Binder design against an Enterococcus Suppressor of fused-like domain-containing protein

We start with a 90-residue helical minibinder set against its target, a Suppressor of fused-like domain-containing protein from Enterococcus.

Starting design: MRIEELLSQNEEALEEQLAQIEERFSRDPRRRRLARKAADLIRRAYRREISDEEMDRALDELKEQDPELFFAALQAYGMKGVRDFLERMR

Target: MNQLSARMTIQKYLQERQIVFFDYLNHENRCLVVNLQGFENCPANRLEASFCFYSKCVEVRVYYTQFASNWLKNKKDDLSRIYRLLNYLNATIWLPINDGRQESIYPKSYFYTPRFILTEDETYDLCCEALIDYDVFEMAPLATLDYFTAVIPEYLNEVSIPIFFTLLDKITVDEAIQMIEQKKSSLF

This is the structural model for those sequences.
């Protein structure tokens, strides 16, 4: 599978599911940008995603809204607390999390273990990020897109409040971890 | 940081984003008019001078007229949702 075929497959997927997006193709294949609504624990009740296409892979980011980015750019001396929380999230991503409706969200998949990161680039995205090889994407394109447009967003929604309470200094990192641990289920 | 300071920063960020939208779409007179109208409606929605339902209808109309501007306006309108989020966290 090549870059153009992957881009068209993703567009078709989004169109068929009535997911709002815009493809910035005329800006040197920058990104296909997605608006994911209905996430009540997230700022603006939404998450955003970007698919940025390279020669051999597409980078996907599923990120909290521009508010998180703008605030983090301006509060650079607070980043150590966020990195400690992200390290915990990365270390425990394989554990299911309850969404409060007695359903478990399984955010880890065998092929796609995305990273919780803060990108210290021009956008300062607080996100789950992964690189998707086009040949791997071709093996299971619908399952891959379901994972990044539904499963990961649902997980980000469930951990949103602890993250933002930490950013707002309402709780400590240890308290945020405890809140998330109370939602975690054992696989065994 | 205090939530009142974040609310003030959020309003300033909205105005910056709306100014960027108006500049981005300024070369074509038709698109410039649409962008100014969208920006004014978003300000009114932010101030709760129009309902979210009224804003949603305006966005649906904009989607048919200019999909790129629609997406930019939808993102900017999200700043009202951020205001609502911060007020809940108060």
């Amino acid at each position: 599978m090549n870059q153009l075929s992957a881009r068209m497959t993703i567009q078709k997927y989004l169109q068929e599911r009535q997911i709002v997006f815009f493809d910035y193709l005329n800006h040197e294949n920058r990104c296909l940008v997605v608006n994911l609504q209905g996430f009540e624990n997230c700022p603006a009740n939404r998450l955003e995603a970007s698919f940025c296409f390279y020669s051999k892979c597409v980078e996907v980011r599923v990120y909290y809204t521009q508010f998180a980015s703008n605030w983090l750019k301006n509060k650079k001396d607070d980043l150590s607390r966020i990195y400690r929380l992200l390290n915990y999230l990365n270390a425990t991503i394989w554990l299911p999390i309850n969404d409060g409706r007695q359903e478990s969200i399984y955010p880890k998949s065998y092929f796609y273990t995305p990273r919780f990161i803060l990108t210290e680039d021009e956008t300062y995205d607080l996100c789950c990020e992964a690189l998707i090889d086009y040949d791997v994407f071709e093996m299971a394109p619908l399952a891959t897109l379901d994972y990044f447009t539904a499963v990961i967003p649902e997980y980000l929604n469930e951990v949103s409040i602890p993250i933002f309470f930490t950013l707002l200094d309402k709780i400590t990192v240890d308290e945020a971890i405890q809140m998330i641990e109370q939602k975690k289920s054992s696989l065994f | 940081m205090r939530i009142e300071e974040l609310l003030s920063q959020n309003e300033e960020a909205l105005e910056e984003q709306l100014a960027q939208i108006e500049e981005r779409f300024s070369r074509d007179p038709r698109r410039r008019r649409l962008a100014r109208k969208a920006a004014d409606l978003i300000r009114r929605a932010y101030r709760r001078e129009i309902s979210d339902e009224e804003m949603d209808r305006a966005l649906d109309e904009l989607k048919e007229q200019d999909p790129e501007l629609f997406f930019a306006a939808l993102q900017a309108y999200g700043m009202k949702g951020v205001r609502d989020f911060l007020e809940r966290m108060r």

The structures, and every verdict on binding drawn from them, are computed rather than measured.

The binder's fourth helix makes most of the contacts. Its Glu68, Phe70 and Phe71 lie against the target's strands and a neighbouring loop, while its Val82, Phe85, Leu86 and Met89 meet a hydrophobic surface that includes target Pro43, Phe67, Phe164 and Phe165. From the binder's first helix, Leu6 touches target Trp71 and Gln17 hydrogen-bonds to target Gln66.

1. Binder Met89 rests on target Phe165 and Leu168, and its backbone hydrogen-bonds to target Lys170. What is the expected effect of Met89Phe? Result: It is expected to diminish binding, so the starting sequence remains our working design. The ring keeps the other contacts but loses target Leu168, suggesting that flexible methionine follows this surface better.

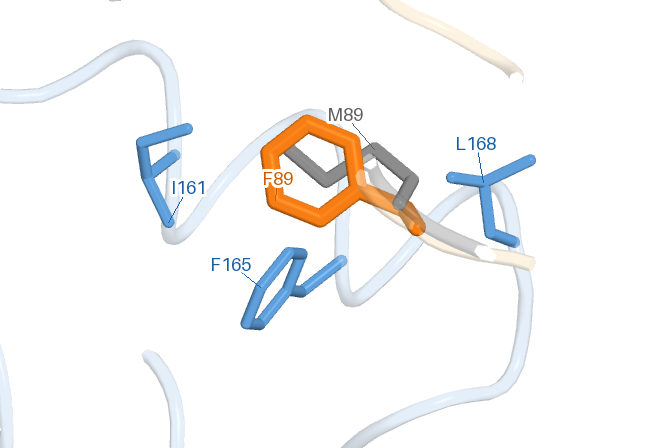
Met89Phe beside target Ile161, Phe165 and Leu168, with the old side chain gray, the new one orange and target residues blue. Here and below, any dashes link polar atoms that lie close in one sampled model; the text follows the consensus of the predictions, so the two can differ.

2. Binder Gln75 only grazes target Val33, Arg46 and Glu48. True or false: Gln75Met strengthens binding? Result: False; predicted binding gets much weaker, and we discard the change. The mutant cannot be placed reliably, so there are no new contacts to read. Perhaps these charged neighbours need a polar side chain.

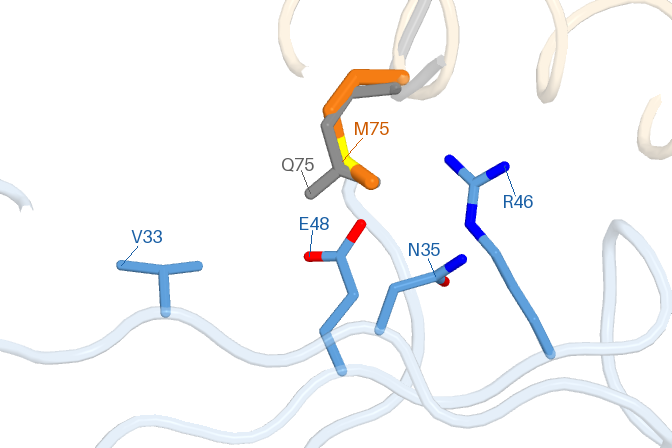
Gln75Met with target Val33, Asn35, Arg46 and Glu48.

3. Binder Leu86 lies against target Phe67. Would the Leu86Trp mutant outcompete the working design? Result: No, it is predicted to lose heavily, and leucine stays. Tryptophan touches target Phe67 and Leu168, but the binder shifts and its Phe71 leaves target Asn35. The indole is probably too bulky for the original fit.

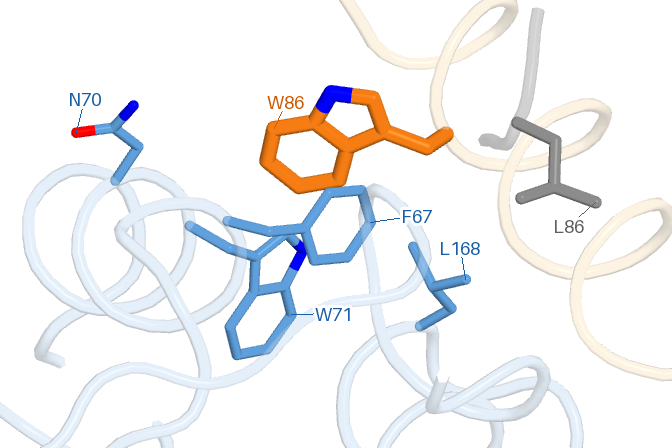
Leu86Trp with target Phe67, Asn70, Trp71 and Leu168, the old binder overlaid on the new pose.

4. Binder Leu6 touches target Trp71. A short answer, please: what should Leu6Ala do? Result: It is expected to enhance binding, and it joins the working design. Alanine touches both target Phe67 and Trp71. Binder Arg2 now reaches target Leu168 and Asp169, though it also nears the like charge of target Arg81. A smaller side chain may let the first helix settle closer.

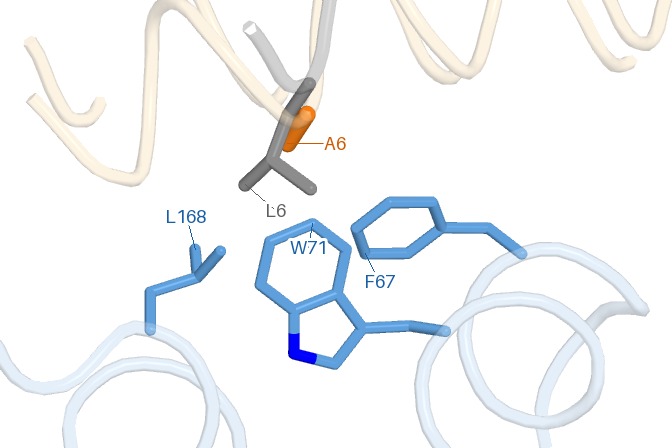
Leu6Ala with target Phe67, Trp71 and Leu168.

5. Binder Phe71 nestles among target Val20, Phe21, Phe22, Val33, Val34 and Asn35. True or false: Phe71Tyr strengthens binding? Result: True, predicted binding improves, and we carry the change forward. Tyrosine keeps that packing and hydrogen-bonds to the backbone of target Val34 and Asn35. Binder Gln9 also bonds to the backbone of target Asn70, and binder Pro67 meets target Phe22. The gain may owe as much to these adjustments as to the hydroxyl.

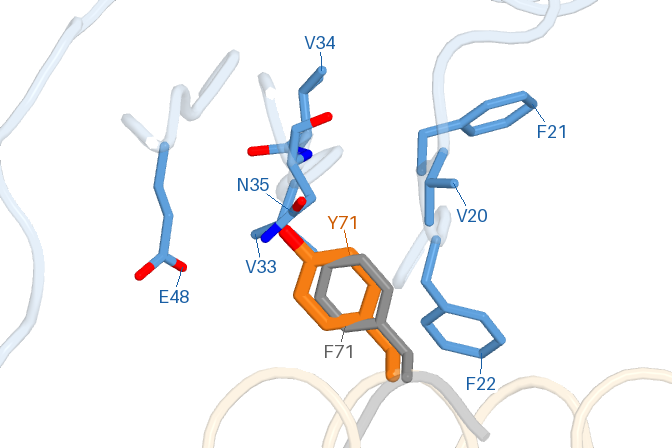
Phe71Tyr with target Val20 to Phe22, Val33 to Asn35, and Glu48.

6. Binder Phe85 contacts target Cys42, Pro43, Ile161 and Phe164. Would Phe85Ile outcompete the working design? Result: No, it is predicted to fall far behind and is dropped. The binder sits differently, with isoleucine on target Pro43 and Phe67. A short, branched side chain probably cannot bridge the target's loop and helix as a ring does.

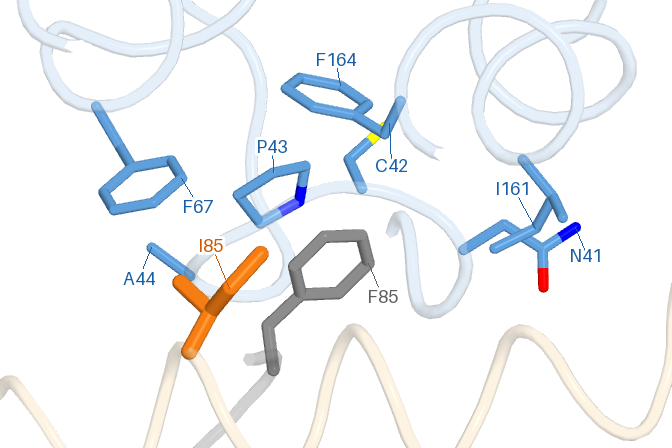
Phe85Ile with target Cys42, Pro43, Phe67, Ile161 and Phe164.

7. Binder Phe85 therefore still spans that gap, from target Cys42 and Pro43 to Ile161 and Phe164. What effect do we expect from Phe85Trp? Result: It is expected to enhance binding, and it enters the working design. Tryptophan contacts target Cys42, Pro43, Phe164 and Leu168 and hydrogen-bonds to the backbone of target Asn41 and Cys42. Nearby, binder Arg88 gains a bond to target Asn45, and binder Met89 trades target Phe164 and Leu168 for Ile161. The indole likely suits this site by offering both a broad face and an NH donor.

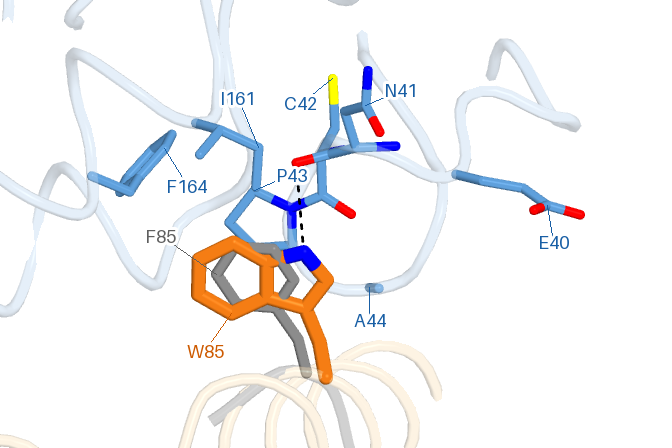
Phe85Trp with target Glu40 to Ala44, Ile161 and Phe164.

8. Binder Glu68 lies against target Phe22, Tyr24 and His27, hydrogen-bonding to the histidine. True or false: Glu68Ile strengthens binding? Result: False; modelled binding is far weaker, so glutamate stays. Isoleucine merely brushes target His27, and binder Phe70 and Tyr71 both lose target Val20. It cannot hydrogen-bond through its side chain, and branching near the backbone may keep it from reaching the rings.

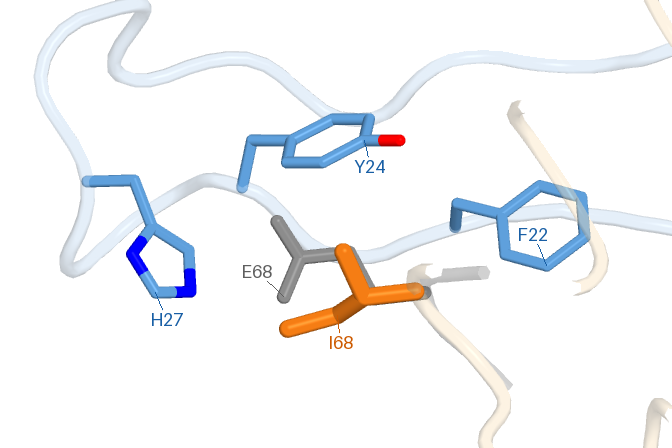
Glu68Ile with target Phe22, Tyr24 and His27.

9. Binder Phe70 covers target Val20. Would Phe70Leu beat the working design to the target? Result: No, it is predicted to lose by a wide margin and is set aside. Leucine touches target Phe22 instead, while binder Pro67 and Glu68 lose that residue and the bond to target His27 disappears. The phenyl ring may hold this end of the helix in register.

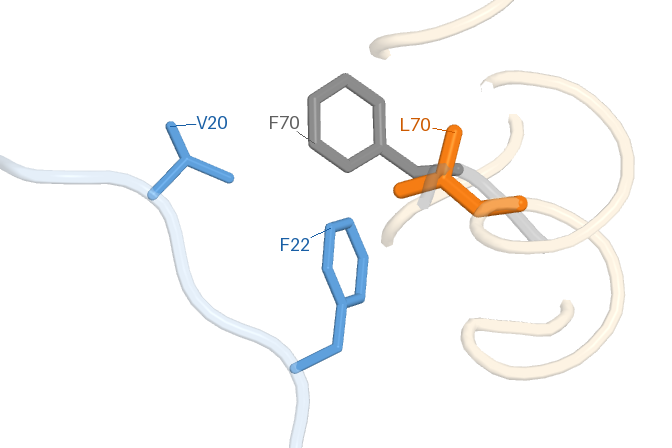
Phe70Leu with target Val20 and Phe22.

10. Binder Tyr71 sits on the target's strands, bonded to the backbone of their Val34 and Asn35. What is the expected effect of the reversal, Tyr71Phe? Result: Essentially none is expected, and tyrosine stays. Phenylalanine keeps the packing without those bonds, and binder Leu74 gains packing against target Arg46. With binder Trp85 present, the hydroxyl appears dispensable, so the earlier gain may depend on context.

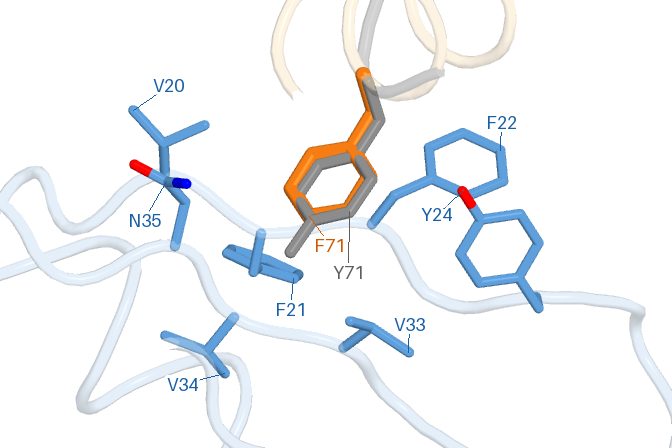
Tyr71Phe with target Val20 to Phe22, Tyr24, and Val33 to Asn35.

11. Return to binder Glu68, which touches target Phe22 and Tyr24 and bonds to target His27. True or false: Glu68Leu strengthens binding? Result: False; predicted binding gets weaker, and we keep glutamate. Leucine holds target Phe22 and Tyr24 but loses His27, and binder Leu74 loses its backbone bond to target Arg46. The retained packing may explain why leucine costs less than isoleucine.

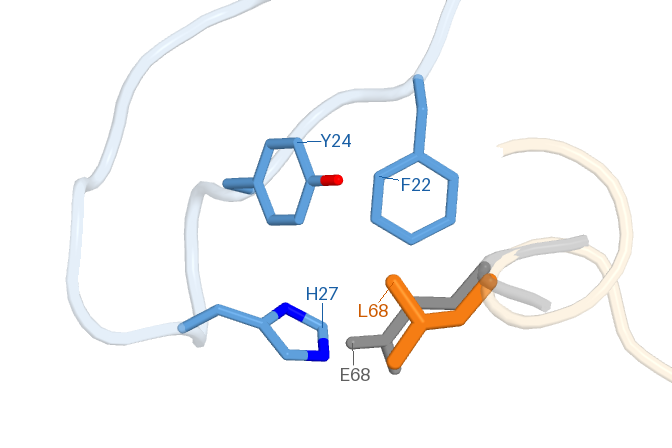
Glu68Leu with target Phe22, Tyr24 and His27.

12. Binder Phe70 still rests on target Val20. Would Phe70Asn outcompete the working design? Result: No, it is predicted to bind far less well and is rejected. Asparagine finds no lasting contact, binder Pro67 leaves target Phe22, and binder Glu68 leaves target His27. As with leucine, removing the ring seems to unsettle its neighbours.

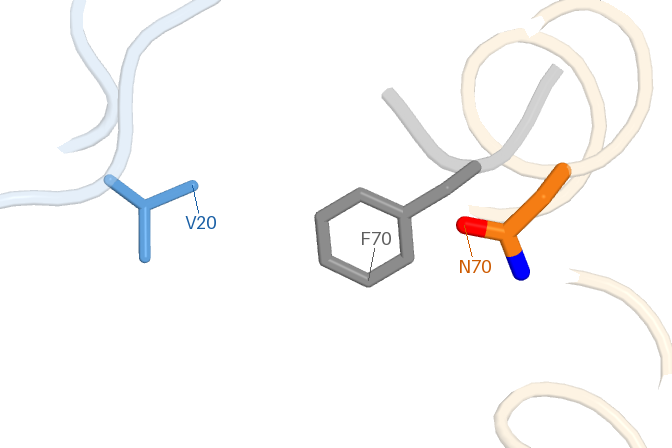
Phe70Asn with target Val20.

13. Binder Arg2 touches target Trp71, Leu168 and Asp169, forms a salt bridge with target Asp78, and lies near the like charges of target Lys75 and Arg81. Briefly, what should Arg2Lys do? Result: No real effect on binding is expected, so arginine stays. Lysine keeps the packing, pairs with target Asp169 instead and remains near target Lys75. Either long, positive side chain seems to serve.

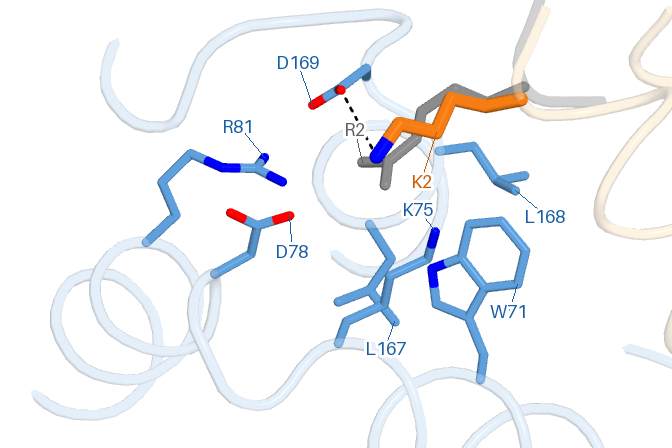
Arg2Lys with target Trp71, Lys75, Asp78, Arg81, Leu168 and Asp169.

14. Binder Tyr71 spans target Val20 to Phe22 and Val33 to Asn35. True or false: Tyr71Leu strengthens binding? Result: False; computed binding drops sharply, and we keep tyrosine. Leucine reaches only target Phe22, which binder Pro67 and Glu68 no longer touch. Since phenylalanine is tolerated, the missing aromatic ring is the likely cause.

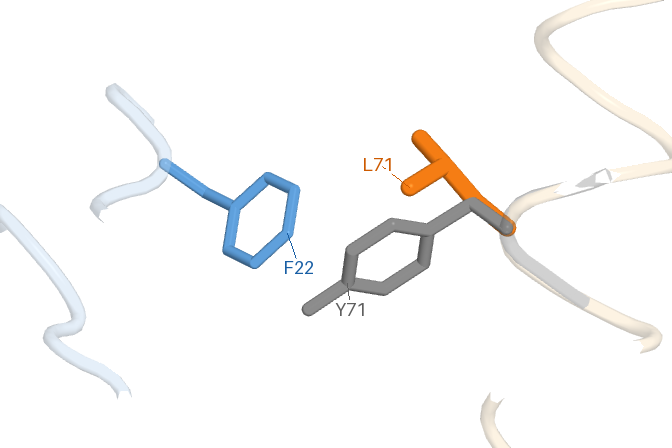
Tyr71Leu with target Phe22, the old binder overlaid on the new pose.

15. Binder Ala76 just skims target Gln66. Would Ala76Thr outcompete the working design? Result: Plausibly not; they are predicted to be evenly matched, and alanine stays. Threonine makes no persistent contact, and binder Gln75 and Met79 lose touch with target Gln66. Those contacts apparently contribute little.

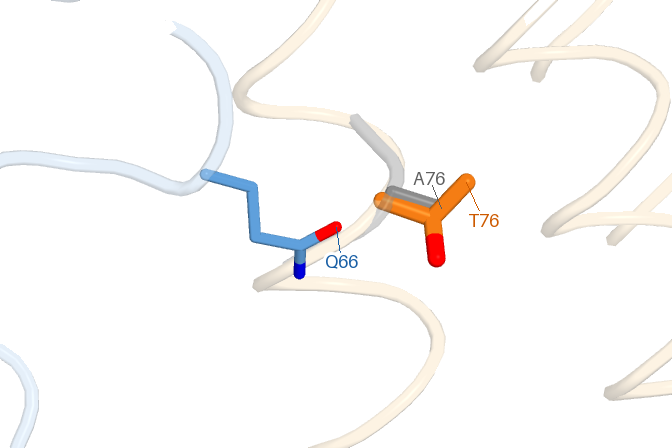
Ala76Thr with target Gln66.

16. Binder Gln9 leans on target Trp71 and hydrogen-bonds to the backbone of target Asn70. What is the expected effect of Gln9Leu? Result: Binding is expected to stay about the same, so we retain glutamine. Leucine lies against target Asn70, Trp71 and Asn74, and this wider packing may offset the lost bond.

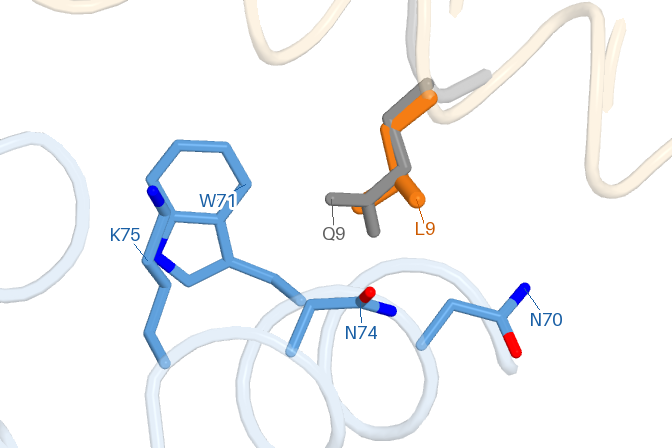
Gln9Leu with target Asn70, Trp71, Asn74 and Lys75.

17. Binder Pro67 touches target Phe22. True or false: Pro67Tyr strengthens binding? Result: False; predicted binding is essentially unchanged, and proline stays. Tyrosine contacts target Phe21 and Phe22 and bonds to the former's backbone. However, binder Tyr71 loses its bond to target Val34, and binder Glu68 its packing against target His27, so gains and losses may cancel.

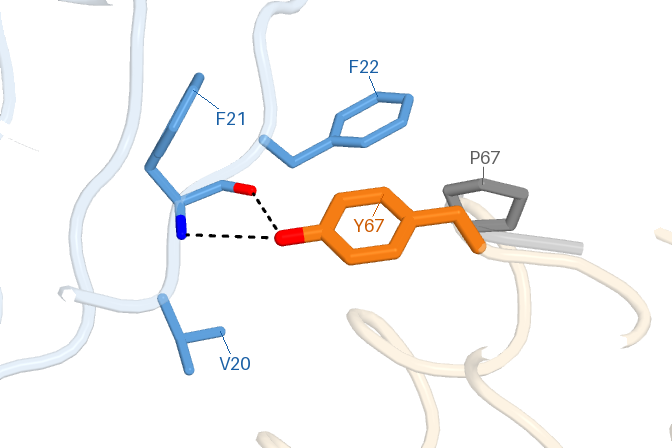
Pro67Tyr with target Val20, Phe21 and Phe22.

18. Binder Arg88 hydrogen-bonds to target Asn45. Would Arg88Lys outcompete the working design? Result: Plausibly not; the prediction puts them about level, and arginine stays. Lysine finds no stable partner, and binder Trp85 loses target Leu168, suggesting that neither contact is essential.

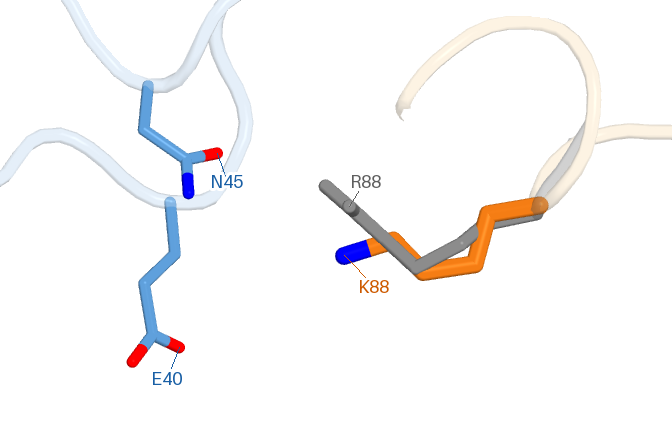
Arg88Lys with target Glu40 and Asn45.

The best design overall is mutant 7, which combines Leu6Ala, Phe71Tyr and Phe85Trp. It is predicted to bind far better than the starting design, and its interface is modelled with confidence.

Final design: MRIEEALSQNEEALEEQLAQIEERFSRDPRRRRLARKAADLIRRAYRREISDEEMDRALDELKEQDPELFYAALQAYGMKGVRDWLERMR

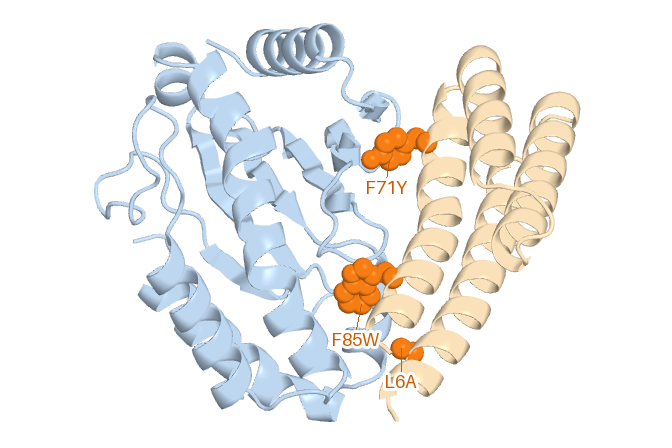
The final complex, with the target pale blue, the binder pale orange and side chains that differ from the start as orange spheres.

What, then, does this target want from a binder? The predictions favor aromatic anchors along the fourth helix: phenylalanine at 70 over target Val20, tyrosine or phenylalanine at 71 on the target's strands, and tryptophan at 85 between target Pro43 and Phe164, where it can also bond to the loop backbone. They favor polar partners alongside, with binder Glu68 bonding to target His27 and binder Gln75 to target Glu48. Elsewhere on the binder, fit seems to matter more than bulk, with alanine preferred at 6, leucine at 86 and methionine at 89.

Binder positions 2, 9, 67, 76 and 88 each accept the one alternative tried, without predicted gain. The predictions argue against non-aromatic replacements at 70, 71 or 85, hydrophobic ones at 68 or 75, and bulky rings at 86 or 89.